# Fitting a nanobody to a bacterial protein tyrosine phosphatase

A site that mixes oily side chains, charged groups and exposed backbone poses a chemical problem: a binder must cover the oily parts without stranding the polar ones away from water or a partner. This bacterial protein tyrosine phosphatase offers such a site, where a strand runs beside a helix.

Target sequence: MSTEPKIRILYLCTGNSCRSQMAEAWTNHLKGHLIEARSAGVTPHGLDPGAVKAMAEAGLDISGQSSKDVDTLEHLEFDYVITLCDNAQRACPVFPAKTRVLHLPFDDPPRLAASARTEEEAMMHYRRVRDEIKAFVEKLPEVLTRDE

Starting nanobody: EVQLVESGGGLVQPGGSLRLSCAASGRLDDFMRMAWYRQAPGKGRELVAGINFVGSAEYADSVKGRFTISRDNAKNTLYLQMNSLRPEDTAVYYCAADKHLVEIIGGGWGGDFKYWGQGTLVTVSS

Structure prediction before any mutation:
Amino acid sequence: MSTEPKIRILYLCTGNSCRSQMAEAWTNHLKGHLIEARSAGVTPHGLDPGAVKAMAEAGLDISGQSSKDVDTLEHLEFDYVITLCDNAQRACPVFPAKTRVLHLPFDDPPRLAASARTEEEAMMHYRRVRDEIKAFVEKLPEVLTRDE
Amino acid sequence: EVQLVESGGGLVQPGGSLRLSCAASGRLDDFMRMAWYRQAPGKGRELVAGINFVGSAEYADSVKGRFTISRDNAKNTLYLQMNSLRPEDTAVYYCAADKHLVEIIGGGWGGDFKYWGQGTLVTVSS
């Protein structure tokens, strides 16, 4: 029985703190037999504790994942890059011509949580975006292929 | 097989309002992107408004503040609320949808839409 190569996806956001970490984790968990996912940021600034907590509530431990600069991954090849915020789309580095760069923005839970009045209100933003990203990942890989 | 059917067009006076509907034969949450386009006589088809899987919306500059795109997943229907209508808004309006992510090609909206409705005519005239 032959093994087909996995689709290689890079999730890119500004800080690589929350959304791209969640997307990496969901993709490898739900679609790891088809997809190898990684994540990076344009200006990384650490793994967000709210993201770790929200993912743990859903049964996934991301505490071992790292926030990293997209430049540290320049030696790797990706089939797809998916930008998860408008800032990452605008600041996206140039990739080889065979890499397809796609965009699907999600709300920024750390930013929304900053204006929350309670911890529960803050975590509601993380949980909503966690679940929206899961719903997107469940549609992989079919949503990646362009119909010609 | 996806079918999109627009309705709600008609004749309206300047300053009036219309609400366009686009009924989909499939589930709306299967579409990564949906949009309204319009085509005036003798002109090319142009984007009016778009909305993605997570509800983020974008608008052509000519309609900002007057038009609102929205979706109702329970009814499998995309809407365009058009307020403060002008004669320049006279066109056939088309609903479009796609199950794939938008590719970044020079930024912004990029990419084609796979599924299109047949259109509904909006005429703004006194």

Every structure here, like every gain, loss or tie, is computed rather than measured. Residues are numbered sequentially along each chain, not by an antibody scheme, and all edits are to the nanobody.

## Met32Leu and His100Arg

What happens with leucine in CDR1 and arginine in CDR3? Predicted affinity is lower, so the starting nanobody remains the working design. Binder position 32 trades contact with target Leu104 for Lys139. Arginine keeps histidine's hydrogen bond to the target backbone at Thr145 but loses the one at Glu142. Neither edit can be blamed from this pair alone.

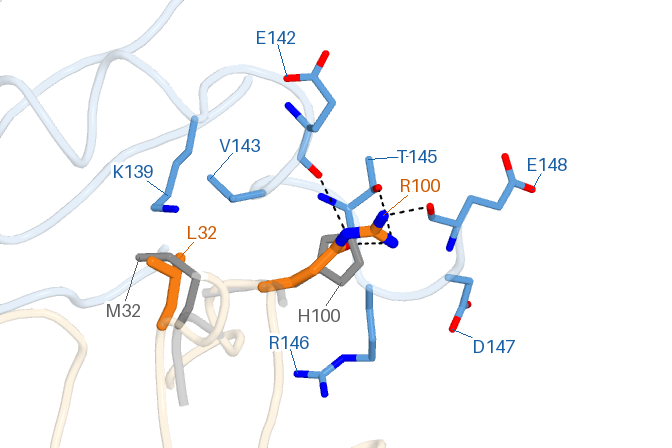
Met32Leu and His100Arg near target Lys139, Glu142, Val143 and Thr145, with old side chains gray, new ones orange and target residues blue. These views use one predicted model apiece and draw its polar contacts as dashes; the text follows the consensus of the predictions, so the two can differ.

## Phe113Trp

Does a larger ring late in CDR3 matter? Predicted binding is essentially unchanged, and phenylalanine stays. It has no steady target contact, and tryptophan only grazes target Arg146. Elsewhere, binder Asn52 gains a hydrogen bond while binder Asp30 loses a salt bridge.

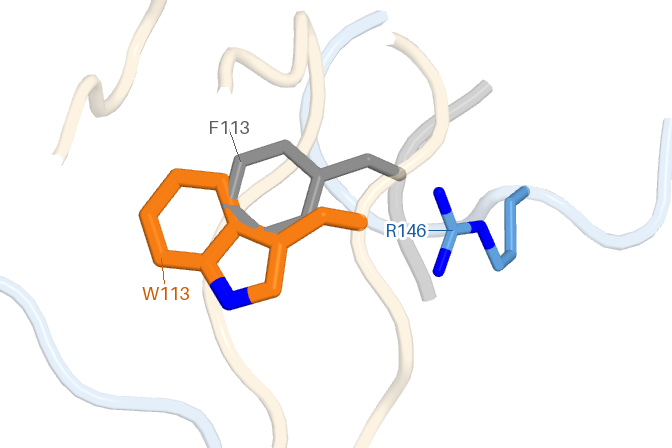
Phe113Trp beside target Arg146.

## Leu101Trp

How does tryptophan fare at CDR3 position 101? This variant is expected to be a far weaker binder and is dropped. Leucine nestles among target Ile82, Leu102, Leu104 and Phe136, its backbone hydrogen-bonded to that of Val143. Tryptophan cannot be placed reliably; this hydrophobic pocket is probably too small for it.

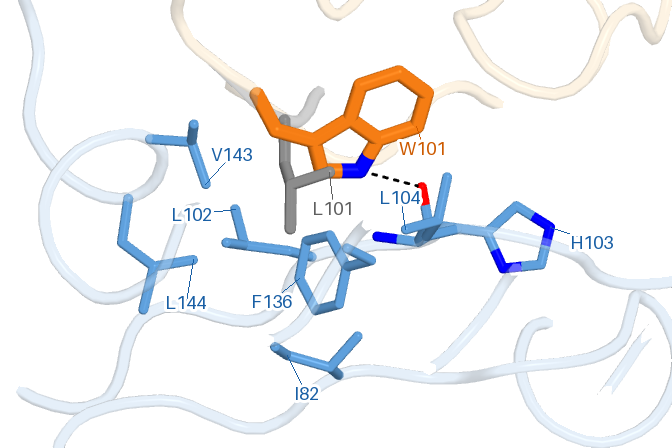
Leu101Trp with target Ile82, Leu102, Leu104 and Phe136.

## His100Arg

What does this arginine do alone? Predicted affinity holds about level, and histidine stays. Arginine still lies against target Val143, Thr145 and Arg146 but lacks histidine's hydrogen bonds, suggesting those are dispensable. The earlier loss therefore probably involves Met32Leu, alone or in combination.

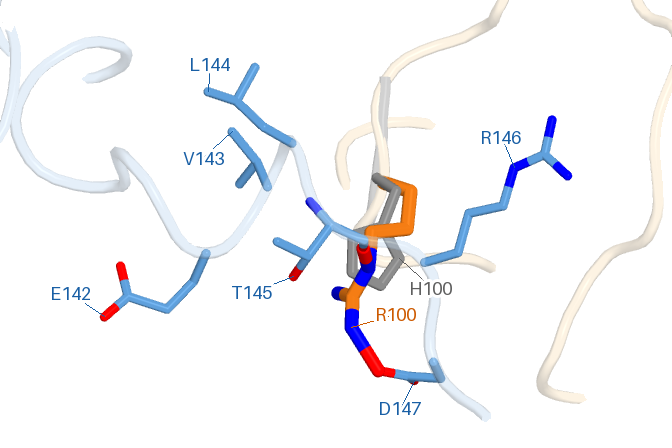
His100Arg with target Glu142, Val143, Thr145 and Arg146.

## Leu101Arg and Val102Gln

What if two hydrophobic CDR3 residues turn polar? The variant is far less likely to bind, by the model, and is discarded. Neither new residue has a dependable position. The original valine pairs its backbone with target His103, while leucine fills the oily pocket. Burying a charge there is a plausible cause, though the edits are not separated.

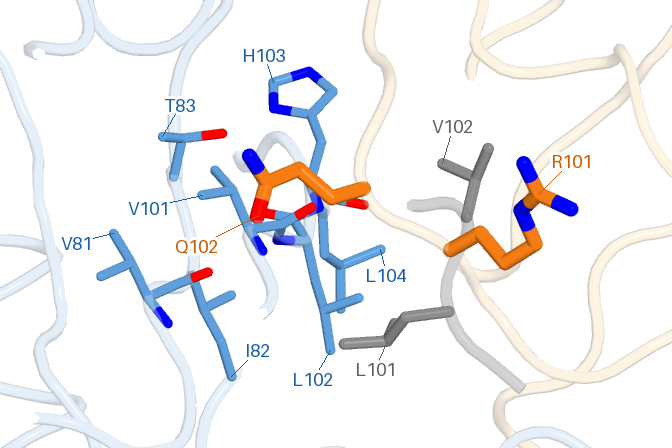
Leu101Arg and Val102Gln, laid onto the earlier design's pose, near target Ile82, Leu102, His103 and Leu104.

## Ser56Thr

Does an extra methyl group in CDR2 register? Predicted binding is improved, and Ser56Thr enters the working design. Serine has no lasting contact, whereas threonine rests on target Pro105 and Phe106, whose nonpolar rings likely suit the methyl. Binder Asn52 and Glu58 also gain hydrogen bonds, while binder Asp29 and Asp30 lose their polar links to target Lys139.

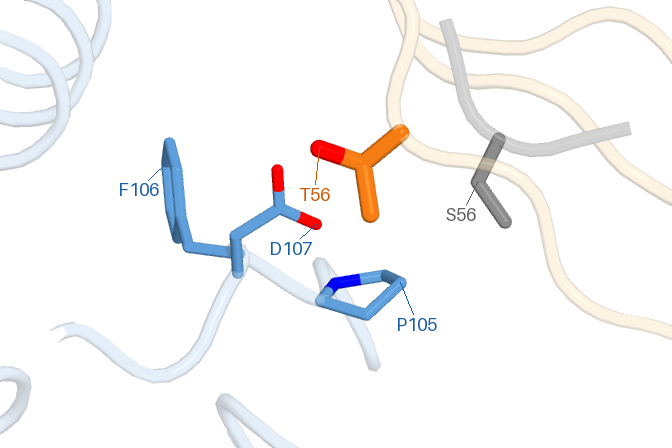
Ser56Thr with target Pro105, Phe106 and Asp107.

## Met32Leu and Lys114Arg

How does Met32Leu fare with a different partner? The pair is expected to enhance affinity, and both edits are kept. Leucine retains target Leu104, Lys139 and Val143 but loses Phe136. Arginine brushes target Arg146, where lysine has no steady contact. Elsewhere, binder Glu58 reaches target Asp86, and binder Trp109 meets target Pro105. Since Met32Leu appears in both a losing and a winning pair, its own value is unclear.

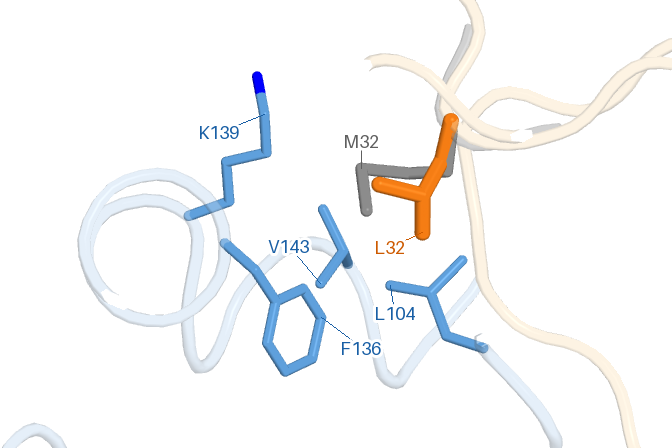
Met32Leu with target Leu104, Phe136, Lys139 and Val143.

## Ile104Val and Phe113Trp

What comes of shrinking one CDR3 residue and enlarging another? Predicted affinity is about the same, so neither edit is kept. Valine loses isoleucine's contact with target Gln89 but preserves the backbone hydrogen bond to target Val101, which may matter more. Either ring at binder position 113 only skims target Arg146.

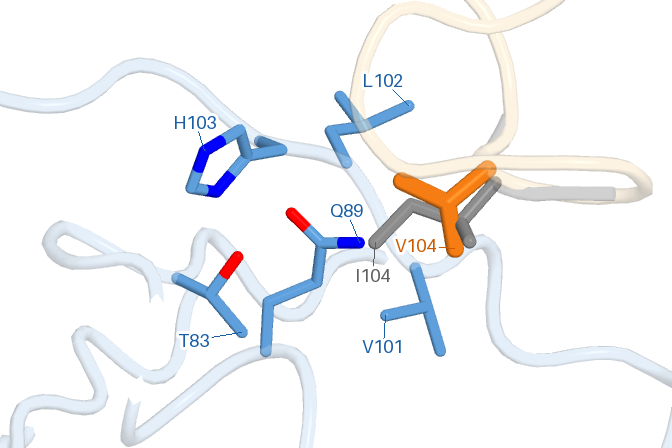
Ile104Val with target Gln89, Val101, Leu102 and His103.

## His100Gly

What if position 100 has no side chain? Predicted binding is sharply reduced, and histidine stays. Histidine's packing on target Val143, Thr145 and Arg146 all but vanishes, along with its hydrogen bond to Thr145. Because arginine is tolerated, the likely need is enough bulk to cover this patch; glycine may also loosen the loop.

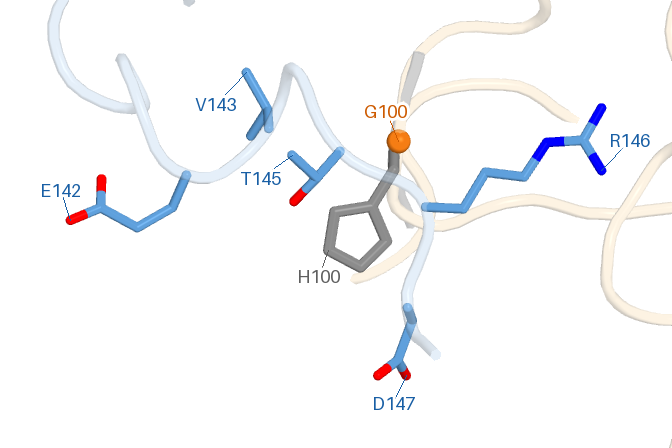
His100Gly with target Val143, Thr145 and Arg146.

## Asn52Ser and Asp112Asn

What about shortening a CDR2 residue and neutralizing one in CDR3? Predicted affinity is higher, and both edits carry forward. Serine gives up packing on target Leu104 and a hydrogen bond to the Pro105 backbone, while binder position 112 loses its salt bridge to target Arg146. Binder Thr56 gains a hydrogen bond to the backbone of target Asp107, but the contacts do not readily explain the result.

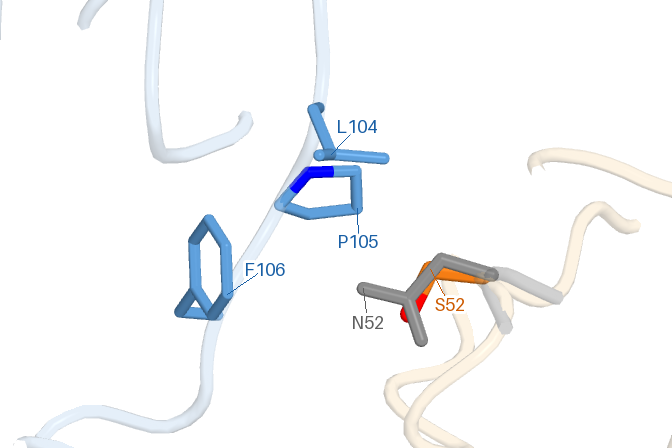
Asn52Ser with target Leu104, Pro105 and Phe106.

## Val54Lys and Glu103Phe

What follows from adding a charge to CDR2 and removing one from CDR3? The edits are expected to reduce affinity greatly and are dropped. Neither new residue can be located with confidence. Valine had touched target Phe106 and Glu132, and glutamate had formed a salt bridge with target Arg100. Losing either interaction could be responsible.

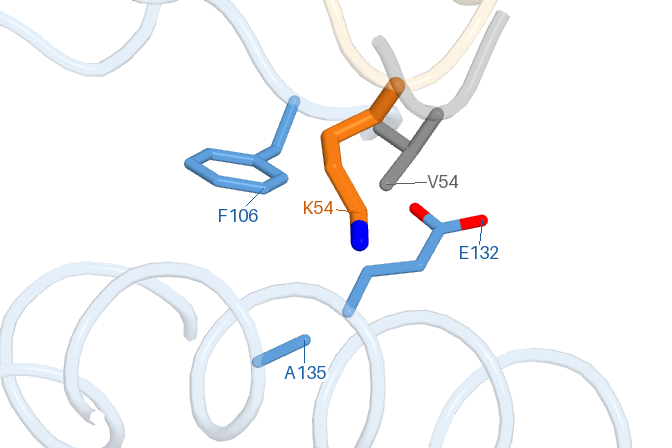
Val54Lys with target Phe106, Glu132 and Ala135.

## Val54Tyr and Lys99Met

How does tyrosine fare there, alongside methionine in CDR3? The variant is expected to be a weaker binder and is set aside. Tyrosine extends to target Ala135 and Phe136, but binder Phe53 loses its hold on both and on Lys139, suggesting the rings compete for space. Binder position 99 only grazes target Val143 either way, though its edit may contribute.

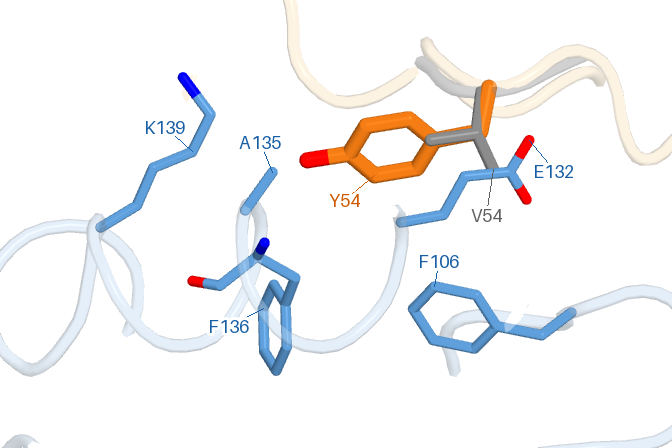
Val54Tyr with target Phe106, Glu132, Ala135 and Phe136.

## Gly108Arg

Does a long, charged side chain at CDR3 position 108 make a difference? Predicted binding barely moves, and glycine stays. Where glycine only brushes target Gln89, arginine lies against Gln89 and Arg90 and forms a salt bridge with Asp86. Repulsion from target Arg90 may cancel the benefit.

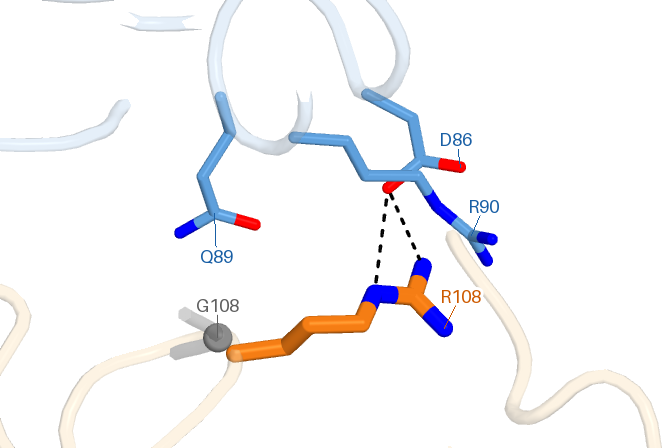
Gly108Arg with target Asp86, Gln89 and Arg90.

## Arg33Ile

What if a CDR1 arginine becomes hydrophobic? By the model, this variant is more likely to bind, and it becomes the working design. Isoleucine keeps contact with target Leu104. Arginine's hydrogen bond to the backbone of target His103 disappears, but binder Trp109 now makes one, and binder Glu58 bonds to target Gln89. The smaller residue may let its neighbors settle.

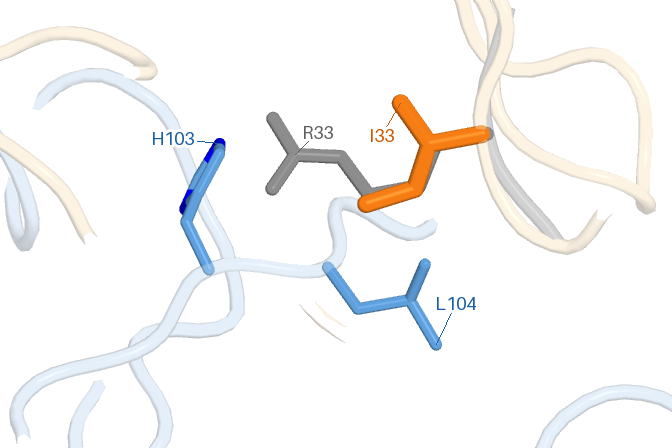
Arg33Ile with target His103 and Leu104.

## Phe53Asp

How does an acid compare with a ring in CDR2? Predicted affinity is roughly unchanged, and phenylalanine stays. Aspartate exchanges packing on target Ala135, Phe136 and Lys139 for a salt bridge with that lysine, apparently an even trade.

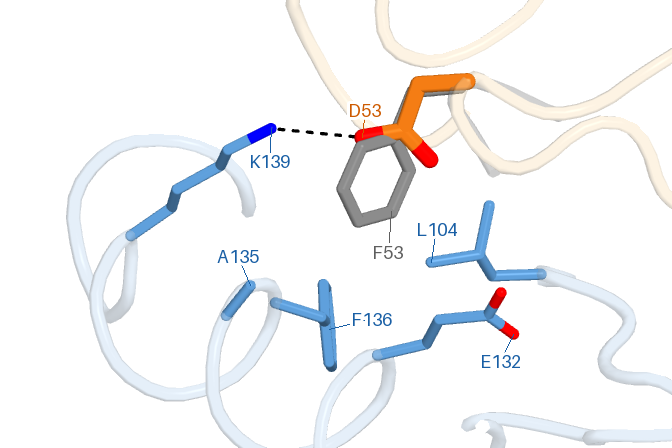
Phe53Asp with target Ala135, Phe136 and Lys139.

## The resulting design

The best design carries Met32Leu, Arg33Ile, Asn52Ser, Ser56Thr, Asp112Asn and Lys114Arg. Its predicted affinity is far higher than the starting nanobody's, and its interface is modelled with confidence.

Final sequence: EVQLVESGGGLVQPGGSLRLSCAASGRLDDFLIMAWYRQAPGKGRELVAGISFVGTAEYADSVKGRFTISRDNAKNTLYLQMNSLRPEDTAVYYCAADKHLVEIIGGGWGGNFRYWGQGTLVTVSS

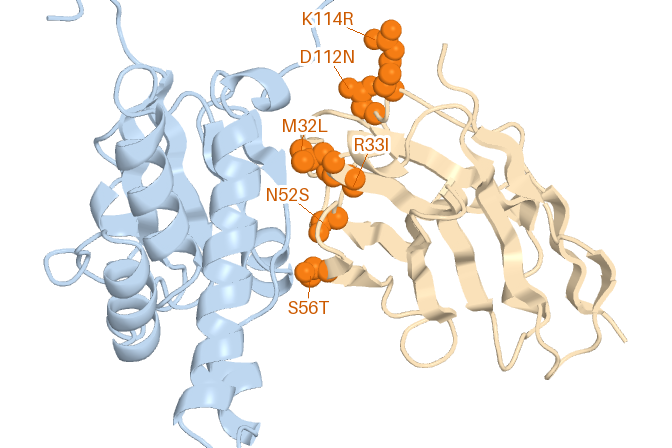
The final complex, with the target pale blue, the binder pale orange and side chains that differ from the start as orange spheres.

## What this target wants

The predictions favor a CDR3 that pairs with the target's strand through the backbones of binder Val102 and Ile104. Around that pairing, they favor leucine at binder position 101 for the hydrophobic pocket and a substantial side chain, histidine or arginine, at 100. Binder Glu103 supplies a salt bridge to target Arg100, though its value is never isolated.

In the other loops, the model prefers compact, branched residues: threonine at 56 against target Pro105 and Phe106, and isoleucine at 33 against target Leu104. Binder position 53 accepts either phenylalanine or aspartate near target Lys139.

The predictions argue against tryptophan at binder position 101 and glycine at 100. Paired edits also cast doubt on arginine at 101 and on lysine or tyrosine in place of binder Val54. Extra contacts alone need not raise predicted affinity, as when a new salt bridge also brings like charges together.